Mutating a nanobody against competence protein ComK

The target was competence protein ComK from Bacillales.

Target sequence: MQKNYYVEKKMILMMGEYDHYGKQCARVMAGKSSFLVDRTPLQLLDDTLTYIGFDLRGAMASAKLILGERAWCPIIVNPYLGICLFPNKSPYNADCIWFNPEHIVRTKALRNKTEVELSNGLSIIVDSKLTFFNNRIHKANQLMQISMERGNHPGPILFCLEPKKRHQITKEKTGKYNFSNLADSQKIKESIGSID

Starting nanobody, numbered sequentially rather than by an antibody scheme: QVQLVESGGGLVQPGGSLRLSCAASGRGFSRLTMNWVRQPPGKGLEWVSGINFSGSLKTYADSVEGRFTIIRDNDKKMVYLQMTSLKTEDTAVYYCAKGSLFFNEDELDYEGQGTQVTVSS

Predicted structure:
Amino acid sequence: MQKNYYVEKKMILMMGEYDHYGKQCARVMAGKSSFLVDRTPLQLLDDTLTYIGFDLRGAMASAKLILGERAWCPIIVNPYLGICLFPNKSPYNADCIWFNPEHIVRTKALRNKTEVELSNGLSIIVDSKLTFFNNRIHKANQLMQISMERGNHPGPILFCLEPKKRHQITKEKTGKYNFSNLADSQKIKESIGSID
Amino acid sequence: QVQLVESGGGLVQPGGSLRLSCAASGRGFSRLTMNWVRQPPGKGLEWVSGINFSGSLKTYADSVEGRFTIIRDNDKKMVYLQMTSLKTEDTAVYYCAKGSLFFNEDELDYEGQGTQVTVSS
Repeated sequence: MQKNYYVEKKMILMMGEYDHYGKQCARVMAGKSSFLVDRTPLQLLDDTLTYIGFDLRGAMASAKLILGERAWCPIIVNPYLGICLFPNKSPYNADCIWFNPEHIVRTKALRNKTEVELSNGLSIIVDSKLTFFNNRIHKANQLMQISMERGNHPGPILFCLEPKKRHQITKEKTGKYNFSNLADSQKIKESIGSID
Repeated sequence: QVQLVESGGGLVQPGGSLRLSCAASGRGFSRLTMNWVRQPPGKGLEWVSGINFSGSLKTYADSVEGRFTIIRDNDKKMVYLQMTSLKTEDTAVYYCAKGSLFFNEDELDYEGQGTQVTVSS
């Protein structure tokens, strides 16, 4: 059993699984391999996010805000690699499965459940109606698209600070600091990516 | 430690149906991932189907998908394999096994005698 794992592009899915002692761990499928990680799925997601300077609480909160959803939101786990995962049910349920939509080849209704064909050739049957499952895929793709668009265009860039000479800090010969020399010229270049 | 006993095998004609049972004893069954494997005559073990601890996720080998259904009852500590549209190539000894749901290796933990399924005219 691995001690750590960071979500990578080849990860297909992960889910909770109990180890020999009844401890909840994360079962990870990547490529044609699966392995158990000594972290819960939520801990594993948070580990991945904190490794690159984010956290799970923030990722969940931003996803809810962006999508206008209250629960079961997908999350961006790594915006640099474009990795977004979605849960098939509440993330706090012990049997929640986190899917990477890039590794879902096909979905098909099977009565009131969903058959999912994965990129490694395995087909699984998930206890979720097809329309709900496909909506989760759509929401994950939507989250990634909106987040990347906003990241490239962080909204109306409106930088209207007039040059002000007051209270500037530059290192003077007396050991004091005064930025007025550079601040006036740099304020003309205002709002370069600073409105959020 | 969980111990497993298979039953419900028998002789059946092609196209017939059969339900295999796996009775578990001991603690912790409701947290185990469970599988069915089979050994056809003169061949190695072949994975058939798996079910996670809650029963919310099921997997099937391509050769049985659409014909077999895996079911668990955690209150009764039972796993079942409902087989329909049986074919002669389904003839095998069937074992119920503990193990990971998405294993890619021959690593399954089975201890029972298995139950013989024979599909012939």

Every structure and every effect on binding here is a computational judgment of a modelled interface, not a measurement.

The first step combined S54R and F102Y in the nanobody. S54 had hydrogen-bonded to ComK D95, while F102 lay against ComK L13, M15, R27, M29 and L122, its backbone bonded to S34. The predicted effect was strongly negative. The variant could not be placed reliably on the target. Arginine may have been too bulky beside D95, or the tyrosine hydroxyl unwelcome on a largely hydrophobic patch, but the two effects could not be separated.

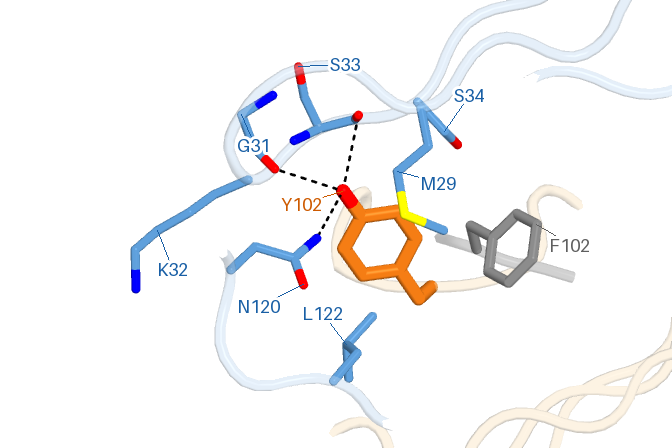
Nanobody F102Y near ComK M29, S34 and L122, with the old side chain in gray, the new one in orange and target residues in blue. The close-ups each come from a single predicted structure, whose polar contacts are dashed; the text goes by what most predictions agree on, which may be fewer bonds.

Again from the starting design came T33K, T59E and F102T. Nanobody T33 had only grazed ComK E17, T59 rested on ComK I124, and F102 covered the patch around the target's M15 and M29. This variant ranked far worse, and its binding mode was left uncertain. Threonine probably could not cover the surface that the phenyl ring had, and a carboxylate against I124 may have added to the cost.

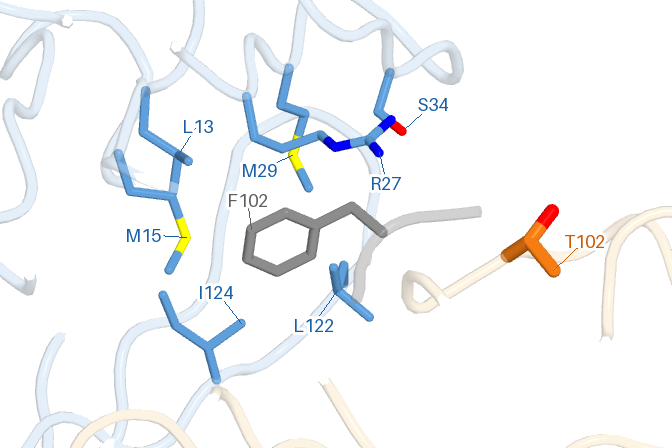
F102T, superposed on the earlier design's pose, with ComK L13, M15, R27, M29 and L122.

The third step was the single mutation K58I. The nanobody's lysine had formed a main-chain hydrogen bond with ComK I125, with its positive charge close to that of ComK K113. The mutation was predicted to be beneficial, and the variant became the current lead. Isoleucine kept the backbone pairing and added side-chain packing against I125, while elsewhere nanobody S100 gained a hydrogen bond to ComK R27. The likely benefit was the exchange of a charge repulsion for a hydrophobic contact.

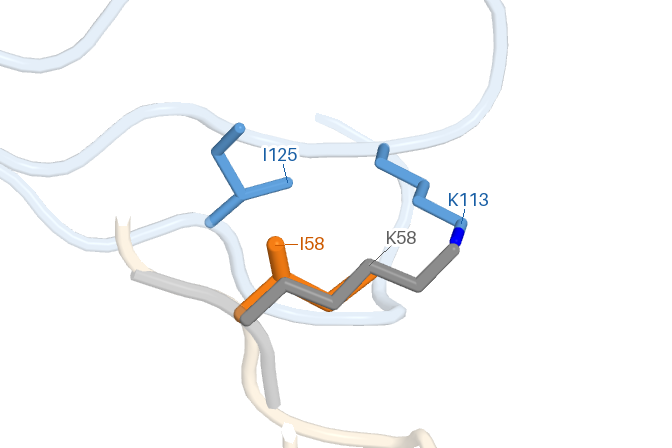
K58I beside ComK K113 and I125.

Next, S54G and I58L were made together. Nanobody S54 was still bonded to ComK D95, and I58 lay against ComK I125. The pair was predicted to stabilize the complex, and both were carried forward. Leucine made the same contacts as isoleucine. Glycine hardly touched D95, but its neighbours engaged: nanobody N52 and the backbone of S56 gained hydrogen bonds to D95, and S56 also reached ComK K89. Glycine may have let the loop settle around the aspartate, although a contribution from leucine could not be excluded.

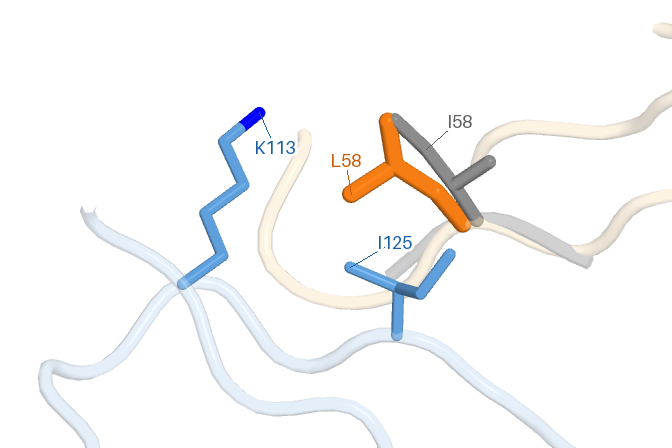
I58L with ComK K113 and I125.

The fifth step paired R31S with L58P. In the current lead, R31 leaned on ComK Y18, and L58 held ComK I125 through both backbone and side chain. The result ranked far worse, with no dependable model of the complex. Proline lacks an amide hydrogen and restricts the backbone, so it plausibly disrupted the pairing with I125. Shortening R31 may also have uncovered Y18.

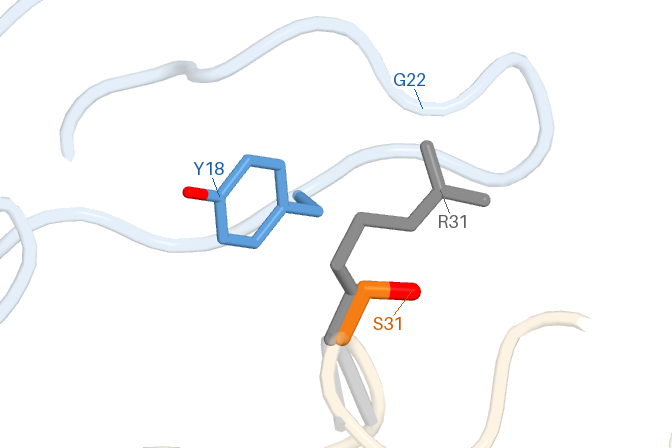
R31S, overlaid on the earlier design's pose, near ComK Y18 and G22.

F103G, E105L and D109E followed, all in the nanobody's CDR3, at positions that had made no persistent contact with ComK. The predicted effect was positive, and all three entered the current lead. G103 and L105 still had no steady partner, and E109 merely brushed ComK H20. The contacts did not explain the gain.

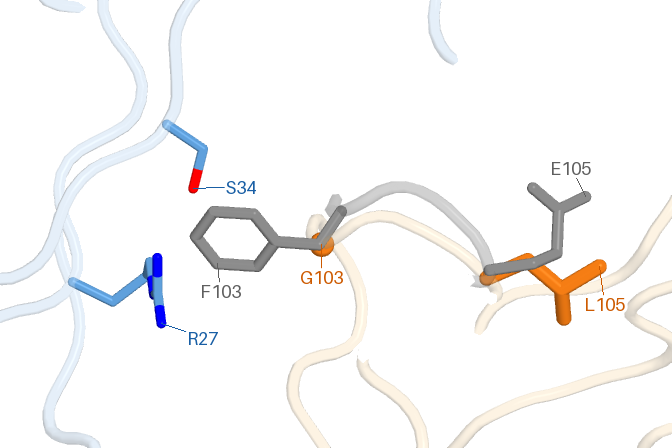
F103G and E105L, shown with ComK R27 and S34.

The seventh step introduced N52R, L57V and E109T. Nanobody N52 had hydrogen-bonded to ComK D95, L57 sat against ComK I97 and I124, and E109 had its glancing contact with H20. Together they were predicted to be strongly deleterious, and no convincing binding geometry emerged. An arginine near an aspartate looks attractive, but it may have been too long to replace the asparagine's bond, and valine may have fallen short of the two isoleucines.

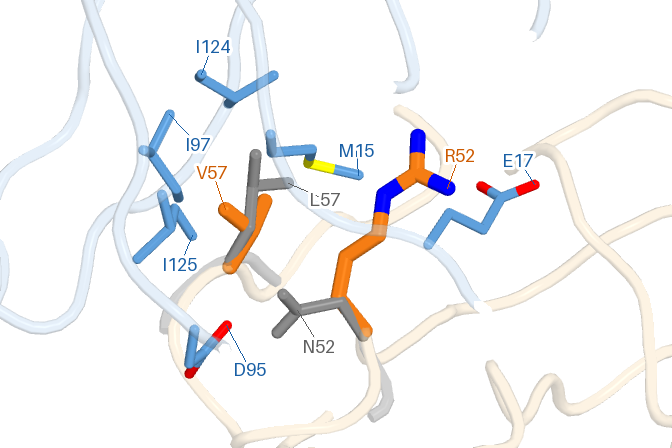
N52R and L57V, placed on the earlier design's pose, with ComK D95, I97 and I124.

Three aromatic residues were then tried at once: N52Y, L58F and S100W. In the current lead, N52 bonded to ComK D95, L58 lay on I125, and S100 by now hydrogen-bonded to ComK E17. The variant ranked worse and was dropped, though each ring found a partner. Y52 contacted ComK M15, G16, D95 and I97 and bonded to the G16 backbone. F58 kept the I125 contacts and added ComK K113, while W100 lay against ComK M15, R27 and S34, bonding to that serine. However, the original bonds from positions 52 and 100 were gone, and nanobody S56 lost its bond to K89 and its backbone-mediated bonds with D95. The added packing apparently did not pay for the damaged polar network.

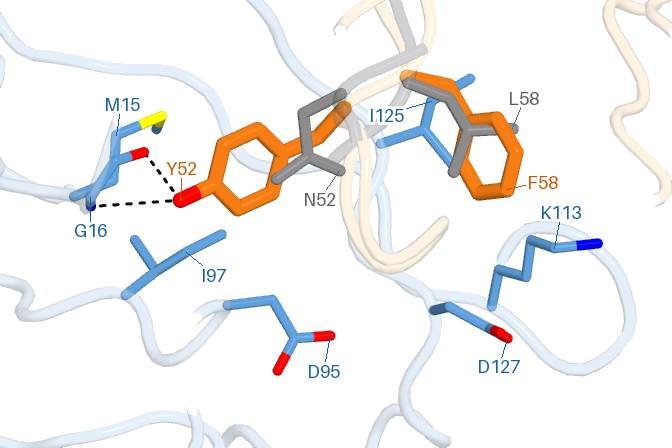
N52Y and L58F among ComK M15, G16, D95, I97, K113 and I125.

The ninth step comprised G55L, S56R and S100M. The backbone of nanobody G55 had bonded to ComK D95, S56 to K89, D95 and the backbone of D127, and S100 to E17. These mutations were predicted to destabilize the complex severely, and the nanobody's position became uncertain. Large side chains at 55 and 56 probably crowded the turn around D95, and arginine would have brought a positive charge near K89. Methionine would also have given up the serine's bond to E17.

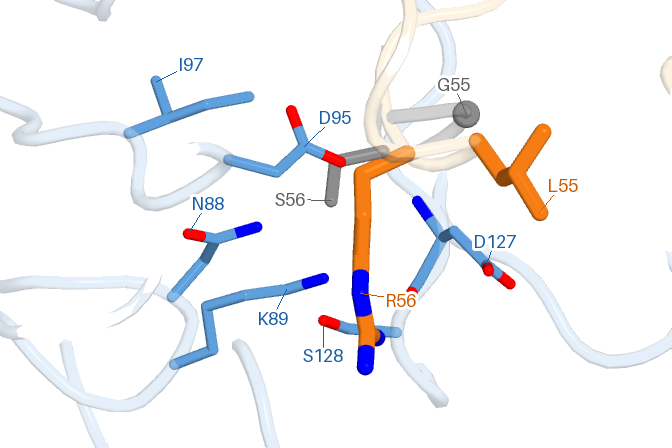
S56R and G55L, superposed on the earlier design's pose, near ComK K89, D95 and D127.

F53S was then combined with the reversion G54S. The ring of nanobody F53 had rested on ComK Y18, A94 and D95, whereas G54 only skimmed D95. The predicted effect was strongly negative, with no trustworthy pose to inspect. Loss of the aromatic packing, loss of glycine's flexibility, or both could have been responsible.

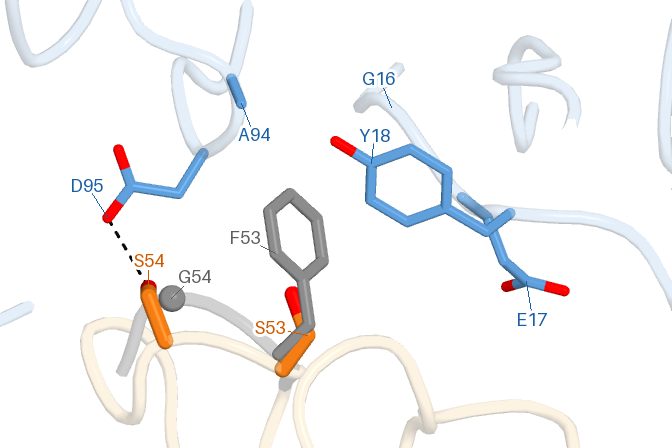
F53S and G54S beside ComK Y18, A94 and D95.

The eleventh step made L58I and S100E, at the nanobody positions contacting ComK I125 and E17, respectively. It ranked far worse than the current lead. I58 retained the backbone bond to I125 but not the packing, and E100 made only marginal contact with ComK R27 and S34. Since isoleucine had served well at 58 earlier, suspicion fell more on the glutamate, which replaced a hydrogen bond to E17 with a like charge, but it was not tested alone.

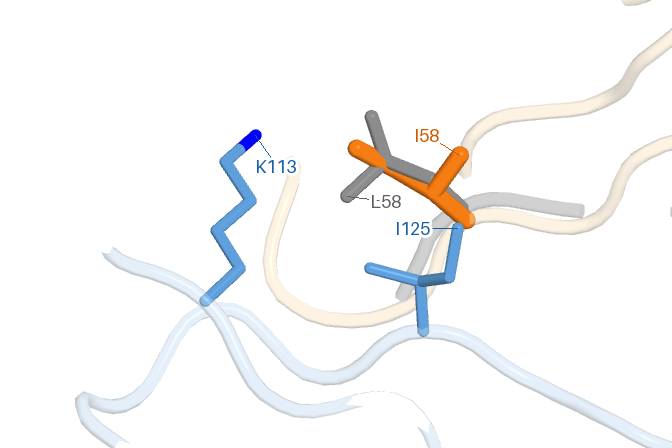
L58I next to ComK K113 and I125.

R31Y, S56W and S100Y came next. Nanobody R31 had contacted ComK Y18, S56 was bonded among K89, D95 and D127, and S100 to E17. The set was predicted to be highly deleterious, and the complex could not be modelled with confidence. Tryptophan seemed a poor fit for the small polar site at 56, though either tyrosine could have contributed.

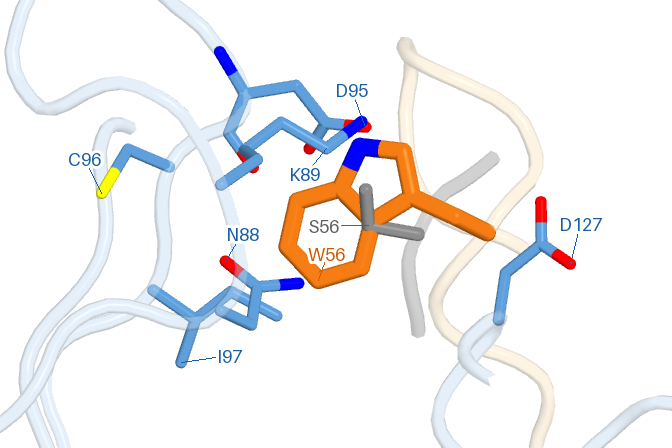
S56W, overlaid on the earlier design's pose, with ComK N88, K89, D95 and D127.

The thirteenth step brought in R31L, G54H and S100K. The old nanobody residues had, in that order, lain against ComK Y18, grazed D95 and bonded to E17. This combination ranked far worse and gave no reliable pose, despite the possibility of a salt bridge from lysine to E17. Histidine may have disturbed a turn that favored glycine, but the blame could not be assigned to one mutation.

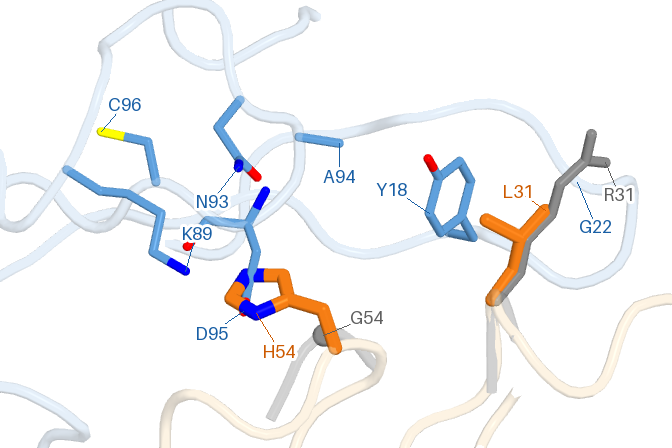
R31L and G54H, placed on the earlier design's pose, near ComK Y18, A94 and D95.

F53S was then made on its own, replacing the nanobody ring that lay across ComK Y18, A94 and D95. It was predicted to destabilize the complex greatly. Serine kept only a faint contact with D95, and although the backbone of nanobody G54 gained a bond to that aspartate, S56 lost its bond to ComK K89. The ring therefore appeared to be an anchor, and its removal could have been enough to explain the earlier result with G54S.

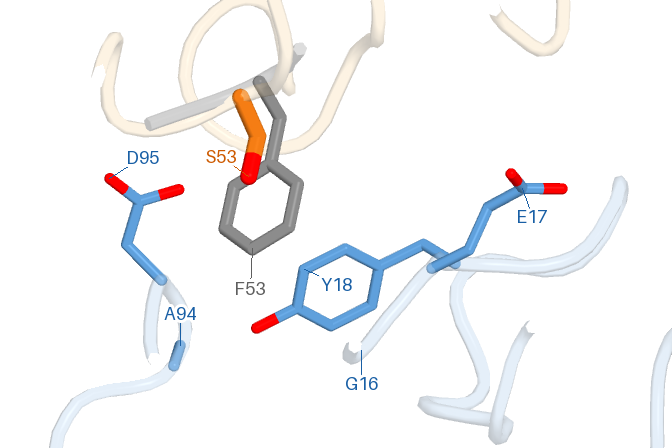
F53S with ComK Y18, A94 and D95.

Another single mutation, S56F, replaced the nanobody serine that hydrogen-bonded with ComK K89, D95 and D127. Its predicted effect was large and negative. Phenylalanine lay against all three residues but preserved only the main-chain bond to D127. Nanobody N52 also lost its bond to D95, and F102 its contact with ComK L122. Nonpolar bulk was apparently no substitute for a hydroxyl among these charged residues, and it may have shifted the nanobody on the target.

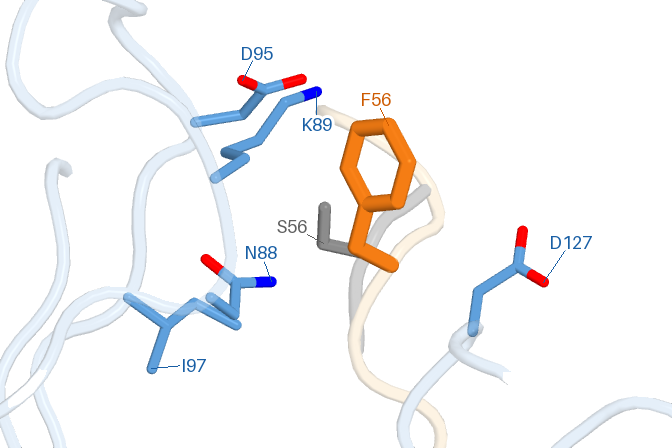
S56F among ComK K89, D95 and D127.

The sixteenth step was E109H, at a nanobody position that had only brushed ComK H20. It was predicted to be neutral, and the current lead was kept. Histidine made no lasting contact, suggesting that the touch on H20 had mattered little.

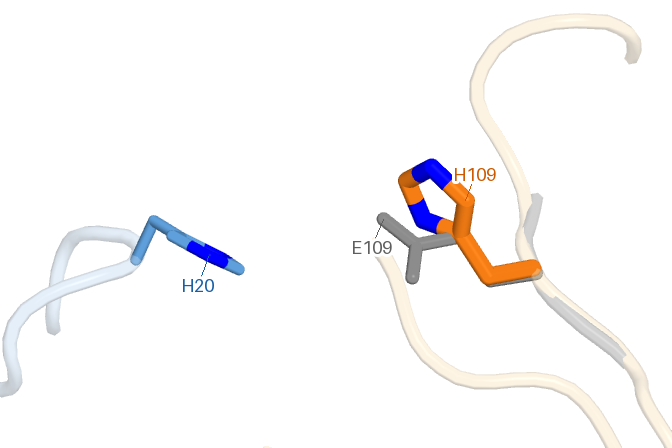
E109H and ComK H20.

The best design overall came from the sixth step and carried S54G, K58L, F103G, E105L and D109E. It ranked far better than the starting nanobody, and its interface was predicted with confidence.

Final sequence: QVQLVESGGGLVQPGGSLRLSCAASGRGFSRLTMNWVRQPPGKGLEWVSGINFGGSLLTYADSVEGRFTIIRDNDKKMVYLQMTSLKTEDTAVYYCAKGSLFGNLDELEYEGQGTQVTVSS

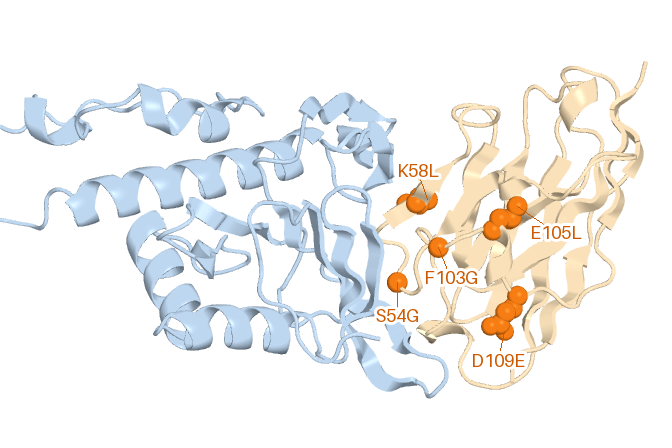
The final complex, with ComK in pale blue, the nanobody in pale orange and the side chains that differ from the start as orange spheres.

The predictions favored a binder that held ComK mainly through residues 52 to 60. Around the target's D95 and K89 they preferred small residues and hydrogen bonds, supplied by N52, G54, G55 and S56, with the aromatic F53 against ComK Y18 and A94. Along the target's I124 and I125 they favored backbone pairing and packing from L57, T59, Y60 and an aliphatic residue at 58. Single mutations supported positions 53, 56 and 58 directly. The case for keeping F102 on ComK M15, M29 and L122, S100 by E17, and R31 on Y18 rested on combined mutations and was less certain.

The predictions argued against a positive charge beside ComK K113, removal of the ring at binder position 53, and bulk at 56. More tentatively, they disfavored proline at 58, a more polar residue at 102, and large or charged side chains at 52, 54, 55 and 100. Extra packing was not favored where it cost the hydrogen bonds around ComK D95.